# A nanobody against a Streptomyces helix-two turn-helix protein

How can a binder grip a surface that mixes greasy side chains, flexible charges and exposed backbone? Nonpolar groups favor burial, while polar groups need new partners when they lose water. This is the problem posed by two helical stretches and their connecting loop in the target, an integration host factor-like helix-two turn-helix domain-containing protein from Streptomyces.

Target sequence: MGPMKKIPGQRSPVECARALDQALEAQRARTALVRAIKNGEVDCVQALERAARDALAGDMLAKDFLLALPGVGPAQTAKLMTKLGLSDTRRLRSLAPVQRELIGAAVRS

Starting nanobody (VHH): DVQLVESGGGLVQAGGSLRLSCAASGFTFGNYAMYWGRQAPGKGREWVSGILWDGDYTAYAKSVKGRFTISRDNAKNTLYLQMNNLKPEDTALYYCARLKYFDPGADYWGQGTQVTVSS

Modelled complex:
């Protein structure tokens, strides 16, 4: 049987392996960001500033970032998303500097 | 249409105070986070202070923290900036801006009000 031709829109095995590696690296970057907050290495604003400079951490959804913070559950996350005017698709890298500071203020209180 | 009209600027001596106002119309003011920005001659725009729509949380740039106070009156559709202990480096065109709900790069902002602080 000869080599299988690529179907339009279908990923090759090499493309699938790269996508998996990128997804695992992105998950590690997100986990490292959240752990730095929990360990006291950075506060919320500093974490958001790091995410603005890191392509992998910057792809994290703002909703998922808030959910991962200590003491912030689903109900408080939903309330903060509404108060901050953030859609469920907002990524950390797209936050304006004033929005990062407002998130920090809201989380500290 | 969205309009933001700043007022309250002027010439003031160093150490003095000014209170800026921003009258908002053409949108539901109480549904939006707002901020003040400024632009000094020959320099880029910088954010100064921000506030959530219900006023519960505020943020300040390091250069103005402790001297400036942002507030809002949603019944009057008005945003305020109380500026105390003004310094010559505070000289700038001050503008209010609305943070767009889904896109931080597409702000609406006013024409601004000039603040000039003499030494």
């Amino acid at each position: 049987m000869g080599p299988m031709k690529k179907i339009p829109g279908q990923r090759s095995p090499v493309e699938c392996a790269r996508a998996l590696d990128q997804a695992l690296e992105a998950q590690r970057a997100r986990t490292a960001l959240v752990r730095a907050i929990k360990n006291g290495e950075v506060d919320c604003v500093q974490a958001l500033e790091r995410a603005a400079r890191d392509a992998l951490a910057g792809d994290m959804l703002a909703k998922d970032f808030l959910l991962a913070l200590p003491g912030v559950g689903p109900a408080q996350t939903a309330k903060l998303m509404t108060k901050l005017g953030l859609s469920d698709t907002r990524r950390l890298r797209s936050l304006a500097p004033v929005q990062r500071e407002l998130i920090g203020a809201a989380v500290r209180s | 249409d969205v309009q933001l009209v700043e007022s309250g600027g002027g010439l003031v001596q160093a150490g003095g105070s000014l209170r800026l106002s921003c009258a908002a119309s053409g949108f539901t003011f109480g549904n939006y986070a707002m901020y003040w920005g400024r632009q000094a001659p020959g320099k880029g725009r910088e954010w100064v202070s921000g506030i959530l729509w219900d006023g519960d949380y505020t943020a300040y740039a390091k250069s103005v923290k402790g001297r400036f106070t942002i507030s809002r009156d949603n019944a009057k559709n008005t945003l305020y900036l109380q500026m105390n202990n003004l310094k010559p480096e505070d000289t700038a065109l001050y503008y209010c801006a609305r943070l767009k709900y889904f896109d931080p790069g597409a702000d609406y902002w006013g024409q601004g009000t000039q603040v000039t602080v003499s030494s």

All structures and binding effects here are computed, and would need experiments to confirm them. Numbering runs sequentially along each chain and follows no antibody scheme. Substitutions are always in the binder, whose binding loops are CDR1, CDR2 and CDR3. Each variant is compared with the parent, the best design so far.

## CDR2 and the target helices

Problem: Is the Y57M variant worth synthesizing for tighter binding?

Solution: No, it is predicted to bind worse. Binder Tyr57 lies against target Ala105 and Ala106 and hydrogen-bonds to Ser109. Methionine has neither ring nor hydroxyl, which may explain why no reliable binding arrangement emerges.

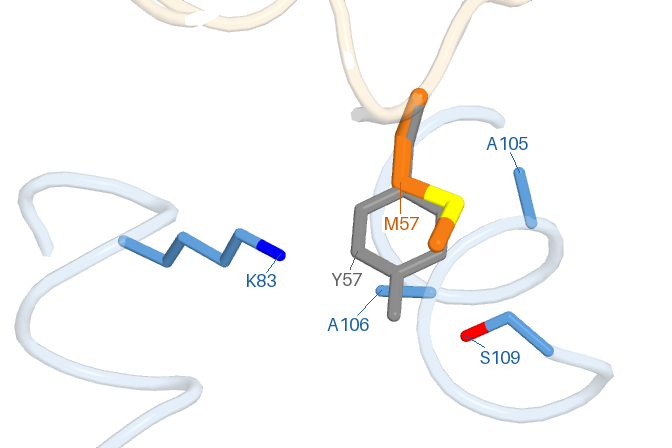
Y57M beside target Lys83, Ala105, Ala106 and Ser109, with the old side chain gray, the new one orange and target residues blue. Only one of the repeated predictions is pictured each time, with dashes for its possible hydrogen bonds; the text follows the consensus of the predictions, so the two can differ.

Problem: Is the W53E variant a better binder than the parent?

Solution: No, it is modelled as a poorer one. Binder Trp53 rests on target Thr82 and Lys83, whereas the glutamate variant cannot be placed with confidence. Despite the nearby lysine, a carboxylate may be too costly to strip of water here.

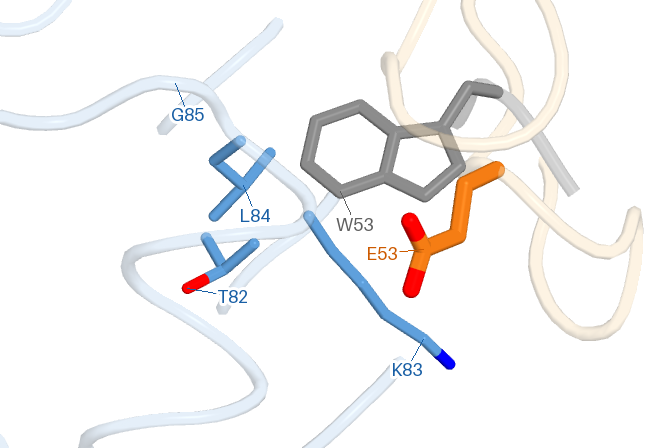
W53E with target Thr82, Lys83, Leu84 and Gly85.

Problem: How is binding affected by D56I?

Solution: Hardly at all, by prediction, so the parent stays. Binder Asp56 forms a salt bridge with target Lys83, while isoleucine finds no lasting contact. The bridge seems dispensable, perhaps because binder Asp54 also pairs with that lysine.

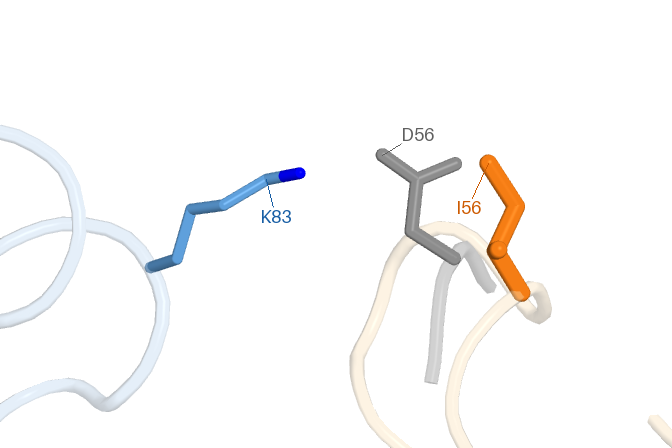
D56I with target Lys83.

Problem: Would W53F tighten or loosen the grip on the target?

Solution: Neither is expected, and tryptophan stays. Phenylalanine covers target Thr82 and Lys83 just as tryptophan does, suggesting that a smaller nonpolar ring suffices.

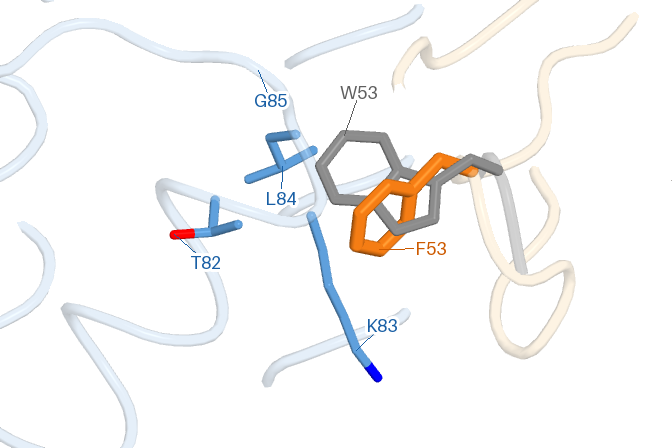
W53F with target Thr82, Lys83, Leu84 and Gly85.

Problem: Should D54W go into an affinity-maturation round?

Solution: No, it is predicted to undermine binding. Binder Asp54 makes a salt bridge with target Lys83, and with tryptophan no dependable complex emerges. Lost charge, added bulk or both could be responsible.

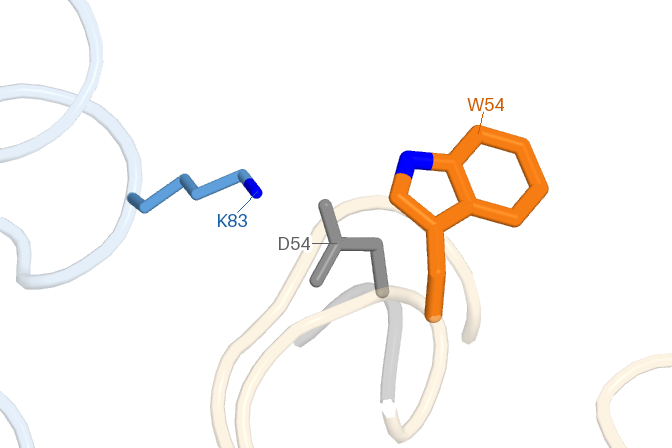
D54W with target Lys83.

## Across the three binding loops

Problem: Does A33L help or hurt?

Solution: It helps predicted binding and is carried forward. Ala33 in CDR1 has no steady partner, but leucine reaches target Leu102, and binder Tyr57 gains contact with target Lys83. The longer side chain probably fills a gap beside a hydrophobic helix face.

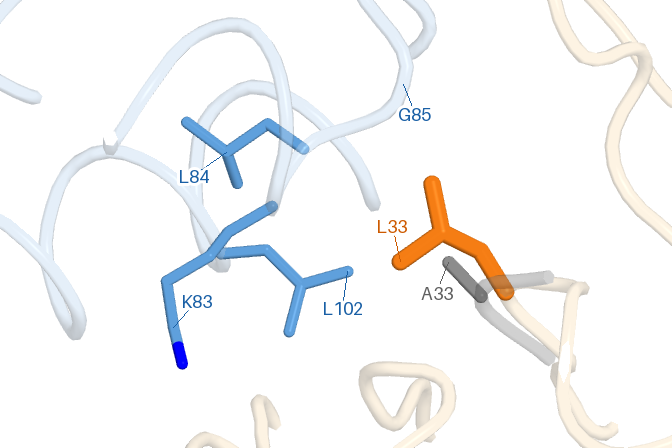
A33L with target Lys83, Leu84, Gly85 and Leu102.

Problem: If the goal is tighter binding, is Y101S worth making?

Solution: Probably not, as computed binding looks about the same, and the parent stays. Tyr101 in CDR3 leans on target Gly85, whereas serine makes a backbone hydrogen bond with target Arg90. One interaction may offset the other.

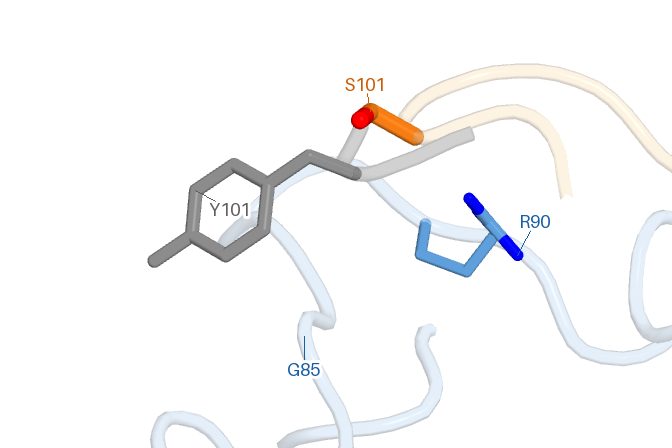
Y101S with target Gly85 and Arg90.

Problem: With Leu33 in the binder, does Y57M outperform the parent?

Solution: No, it is predicted to be a far poorer binder. In this parent, Tyr57 touches target Lys83, Ala105, Ala106 and Ser109, hydrogen-bonding to the serine. Methionine again gives no trustworthy placement, suggesting that a flexible chain cannot replace the broad ring and its polar tip.

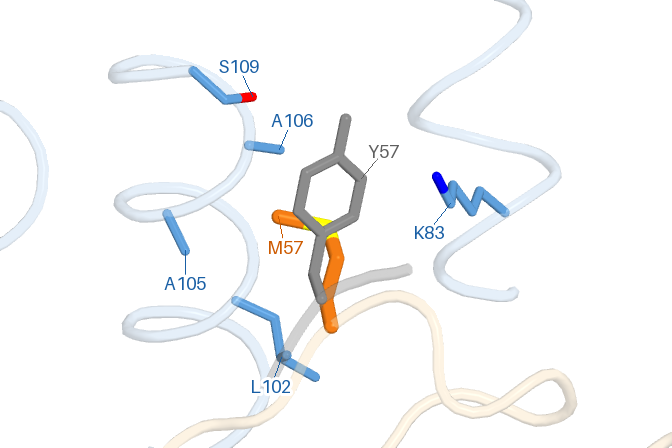
Y57M with target Lys83, Leu102, Ala105, Ala106 and Ser109.

Problem: How does D54Q affect binding?

Solution: Negatively, in the prediction. Glutamine only grazes target Lys83, where aspartate makes a salt bridge, and binder Tyr57 loses its contact with that lysine. Since glutamine and tryptophan both fall short, the charge probably matters, though aspartate's small size may too.

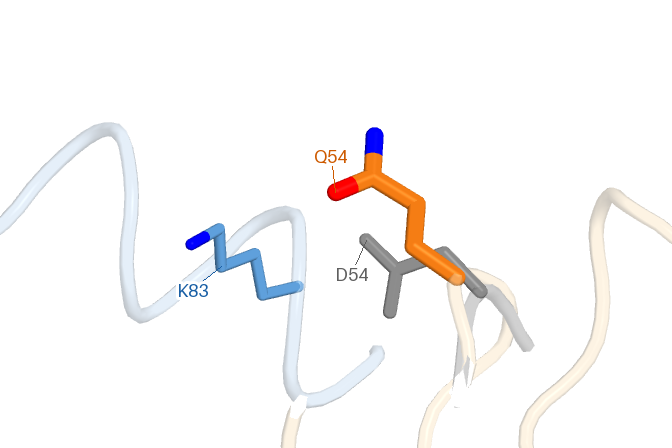
D54Q with target Lys83.

Problem: Would P104Q tighten or loosen the grip?

Solution: It is expected to tighten it, and joins A33L in the parent. Pro104 in CDR3 sits against target Ser94, while glutamine has no persistent target contact. The gains lie nearby: binder Phe102 meets target Leu86 and forms a backbone-to-backbone hydrogen bond with target Gly85, and binder Asp103 hydrogen-bonds to target Ser87. Removing proline's constraint may let CDR3 settle along the target loop.

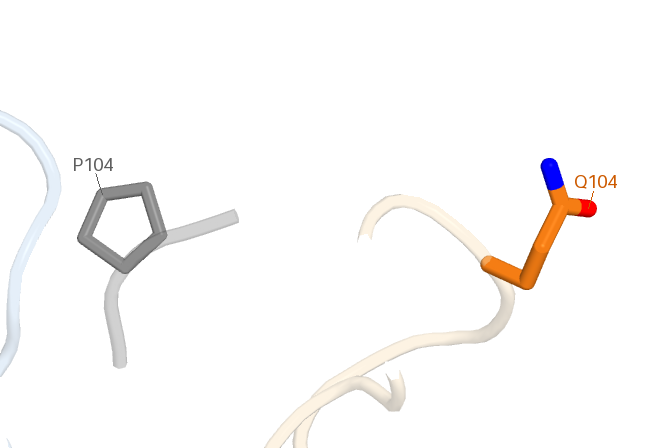
P104Q with the old binder laid onto the new pose, and no target residue close enough to draw.

## The first residues of CDR2

Problem: Does G50N belong in an affinity-maturation round?

Solution: No, it is predicted to undermine binding severely. Binder Gly50 just brushes target Val98 and Leu102, and the asparagine variant has no convincing bound structure. There may be no room for its side chain, or the backbone may need glycine's flexibility.

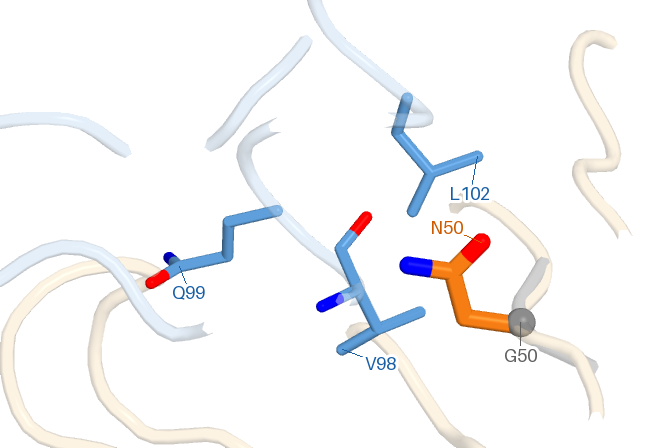
G50N laid onto the parent's pose, with target Val98, Gln99 and Leu102.

Problem: Does W53P help or hurt?

Solution: It greatly helps modelled binding and is carried forward. In this parent, Trp53 lies on target Lys83 and hydrogen-bonds to its backbone. Proline keeps only the packing, but binder Tyr101 now bonds to that backbone, and both Leu33 and Tyr101 of the binder reach target Leu84. Binder Asp56 and Tyr57 stop packing against the lysine.

A compact, rigid residue may shape CDR2 so that the neighboring loops seat more closely, which neither phenylalanine nor glutamate appears to achieve.

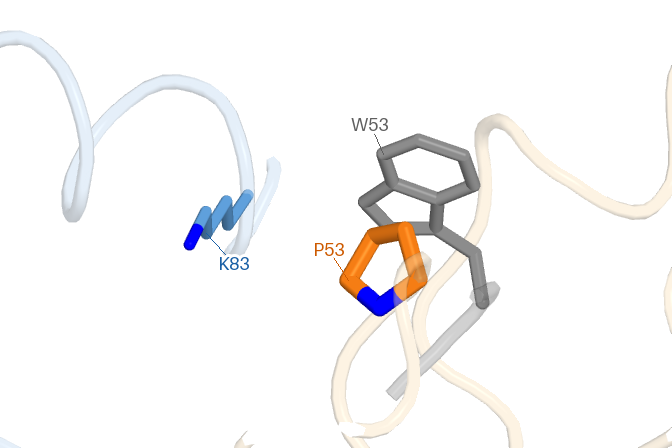
W53P with target Lys83.

## The hydrophobic patch and its edges

Problem: Is L33M worth synthesizing to gain affinity?

Solution: Probably not, since predicted binding is about level, and leucine stays. Binder Leu33 contacts target Leu84 and Leu102, and methionine extends this to Val98. The cost of ordering a more flexible chain may cancel the extra reach.

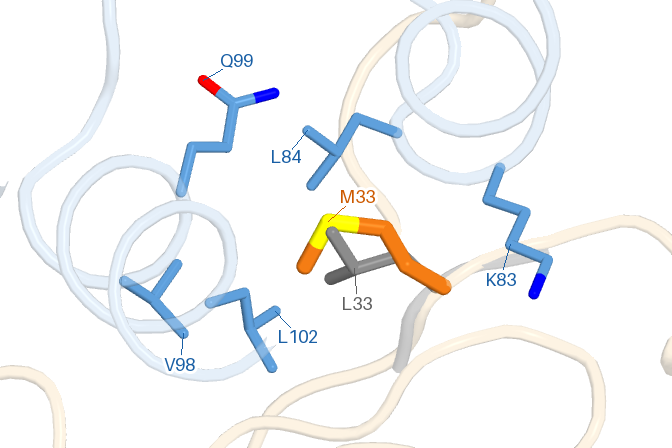
L33M with target Lys83, Leu84, Val98, Gln99 and Leu102.

Problem: Does the F102L variant bind better than the parent?

Solution: No, they are computed to be on par, so phenylalanine remains. Phe102 in CDR3 rests against target Thr82, Gly85 and Leu86, and leucine against target Leu86 and Ser87. Binder Tyr101 loses its hydrogen bond to target Lys83 and its contact with Leu84. The backbone pairing with target Gly85 survives, which may explain the tolerance.

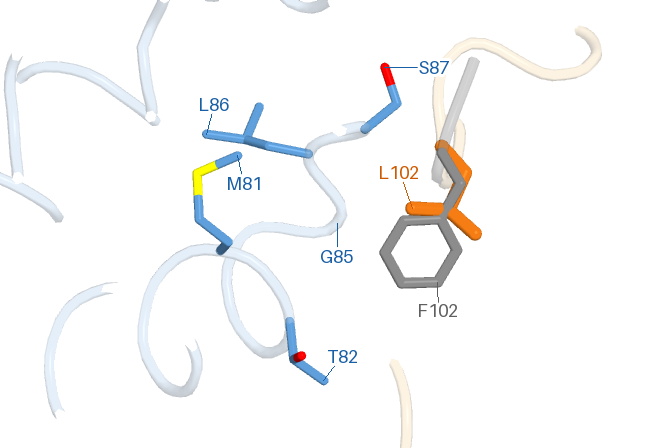
F102L with target Met81, Thr82, Gly85, Leu86 and Ser87.

Problem: How is binding affected by Y35G?

Solution: Very negatively, according to the prediction. Tyr35 in CDR1 covers target Val98, and with glycine the binder finds no well-defined position. Deleting the ring probably leaves a cavity over the valine and may also loosen the nanobody's own structure.

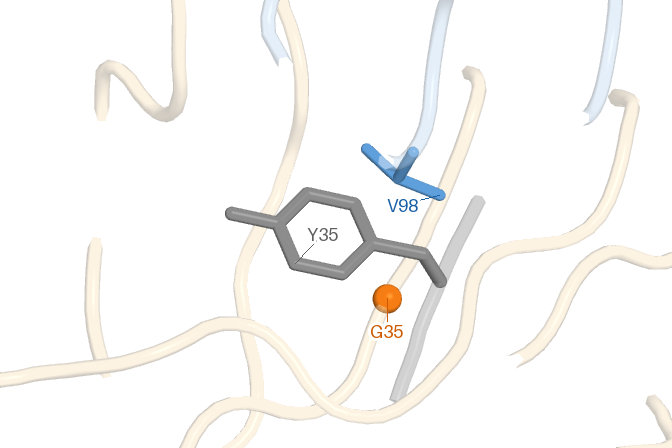
Y35G with target Val98.

Problem: Would T58M tighten or loosen the binder's hold?

Solution: Likely neither, as modelled, and threonine stays. Both residues merely skim target Leu102 and Ala105, so this CDR2 side chain seems to contribute little to the interface.

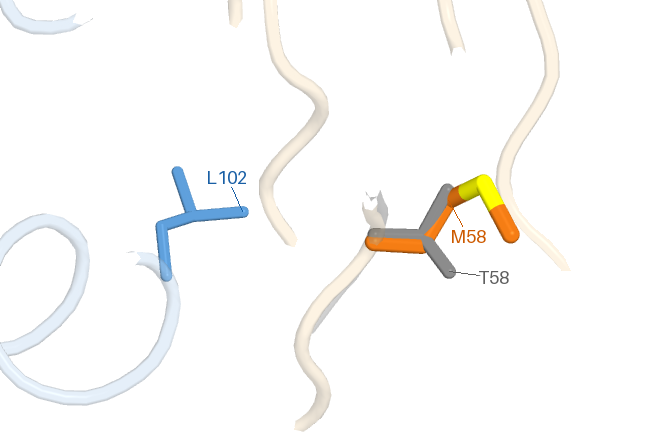
T58M with target Leu102.

## The whole interface

The best design carries A33L, W53P and P104Q. It is predicted to bind far better than the starting nanobody, with a confidently modelled interface.

Final sequence: DVQLVESGGGLVQAGGSLRLSCAASGFTFGNYLMYWGRQAPGKGREWVSGILPDGDYTAYAKSVKGRFTISRDNAKNTLYLQMNNLKPEDTALYYCARLKYFDQGADYWGQGTQVTVSS

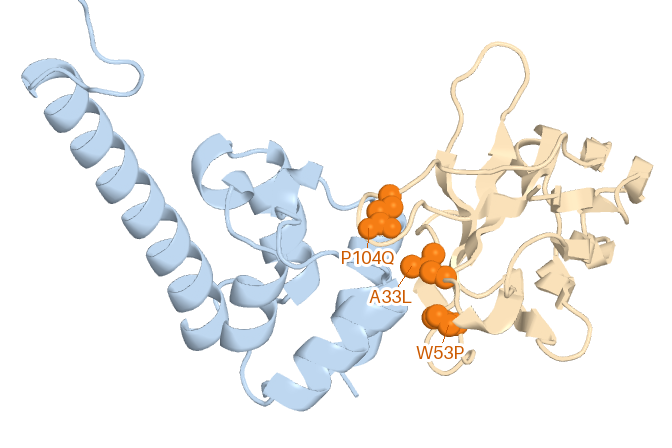
The final complex, with the target pale blue, the binder pale orange and the side chains from A33L, W53P and P104Q as orange spheres.

## What this target wants from a binder

The predictions favor nonpolar cover over target Leu84, Val98 and Leu102. On the binder, that means leucine or methionine at 33, tyrosine at 35 and glycine at 50. Binder Trp47, Leu52, Ala59 and Leu99 also line this region, though no variant tests them.

At the edges, they favor binder Asp54 paired with target Lys83, compact proline beside it at 53, and binder Tyr57 across target Ala105, Ala106 and Ser109. CDR3 fares better with glutamine than proline at 104, apparently because it can then follow the target loop. In the final model, binder Phe102 pairs with the backbone of target Gly85, and binder Asp103 engages target Ser87 and Arg90.

Binder positions 56, 58, 101 and 102 tolerate the substitutions tried, without gain, although 101 is tested only before its tyrosine acquires new contacts. The predictions argue against removing the charge at 54, placing glutamate at 53, enlarging Gly50 to asparagine, or giving up the tyrosine at 35 or 57.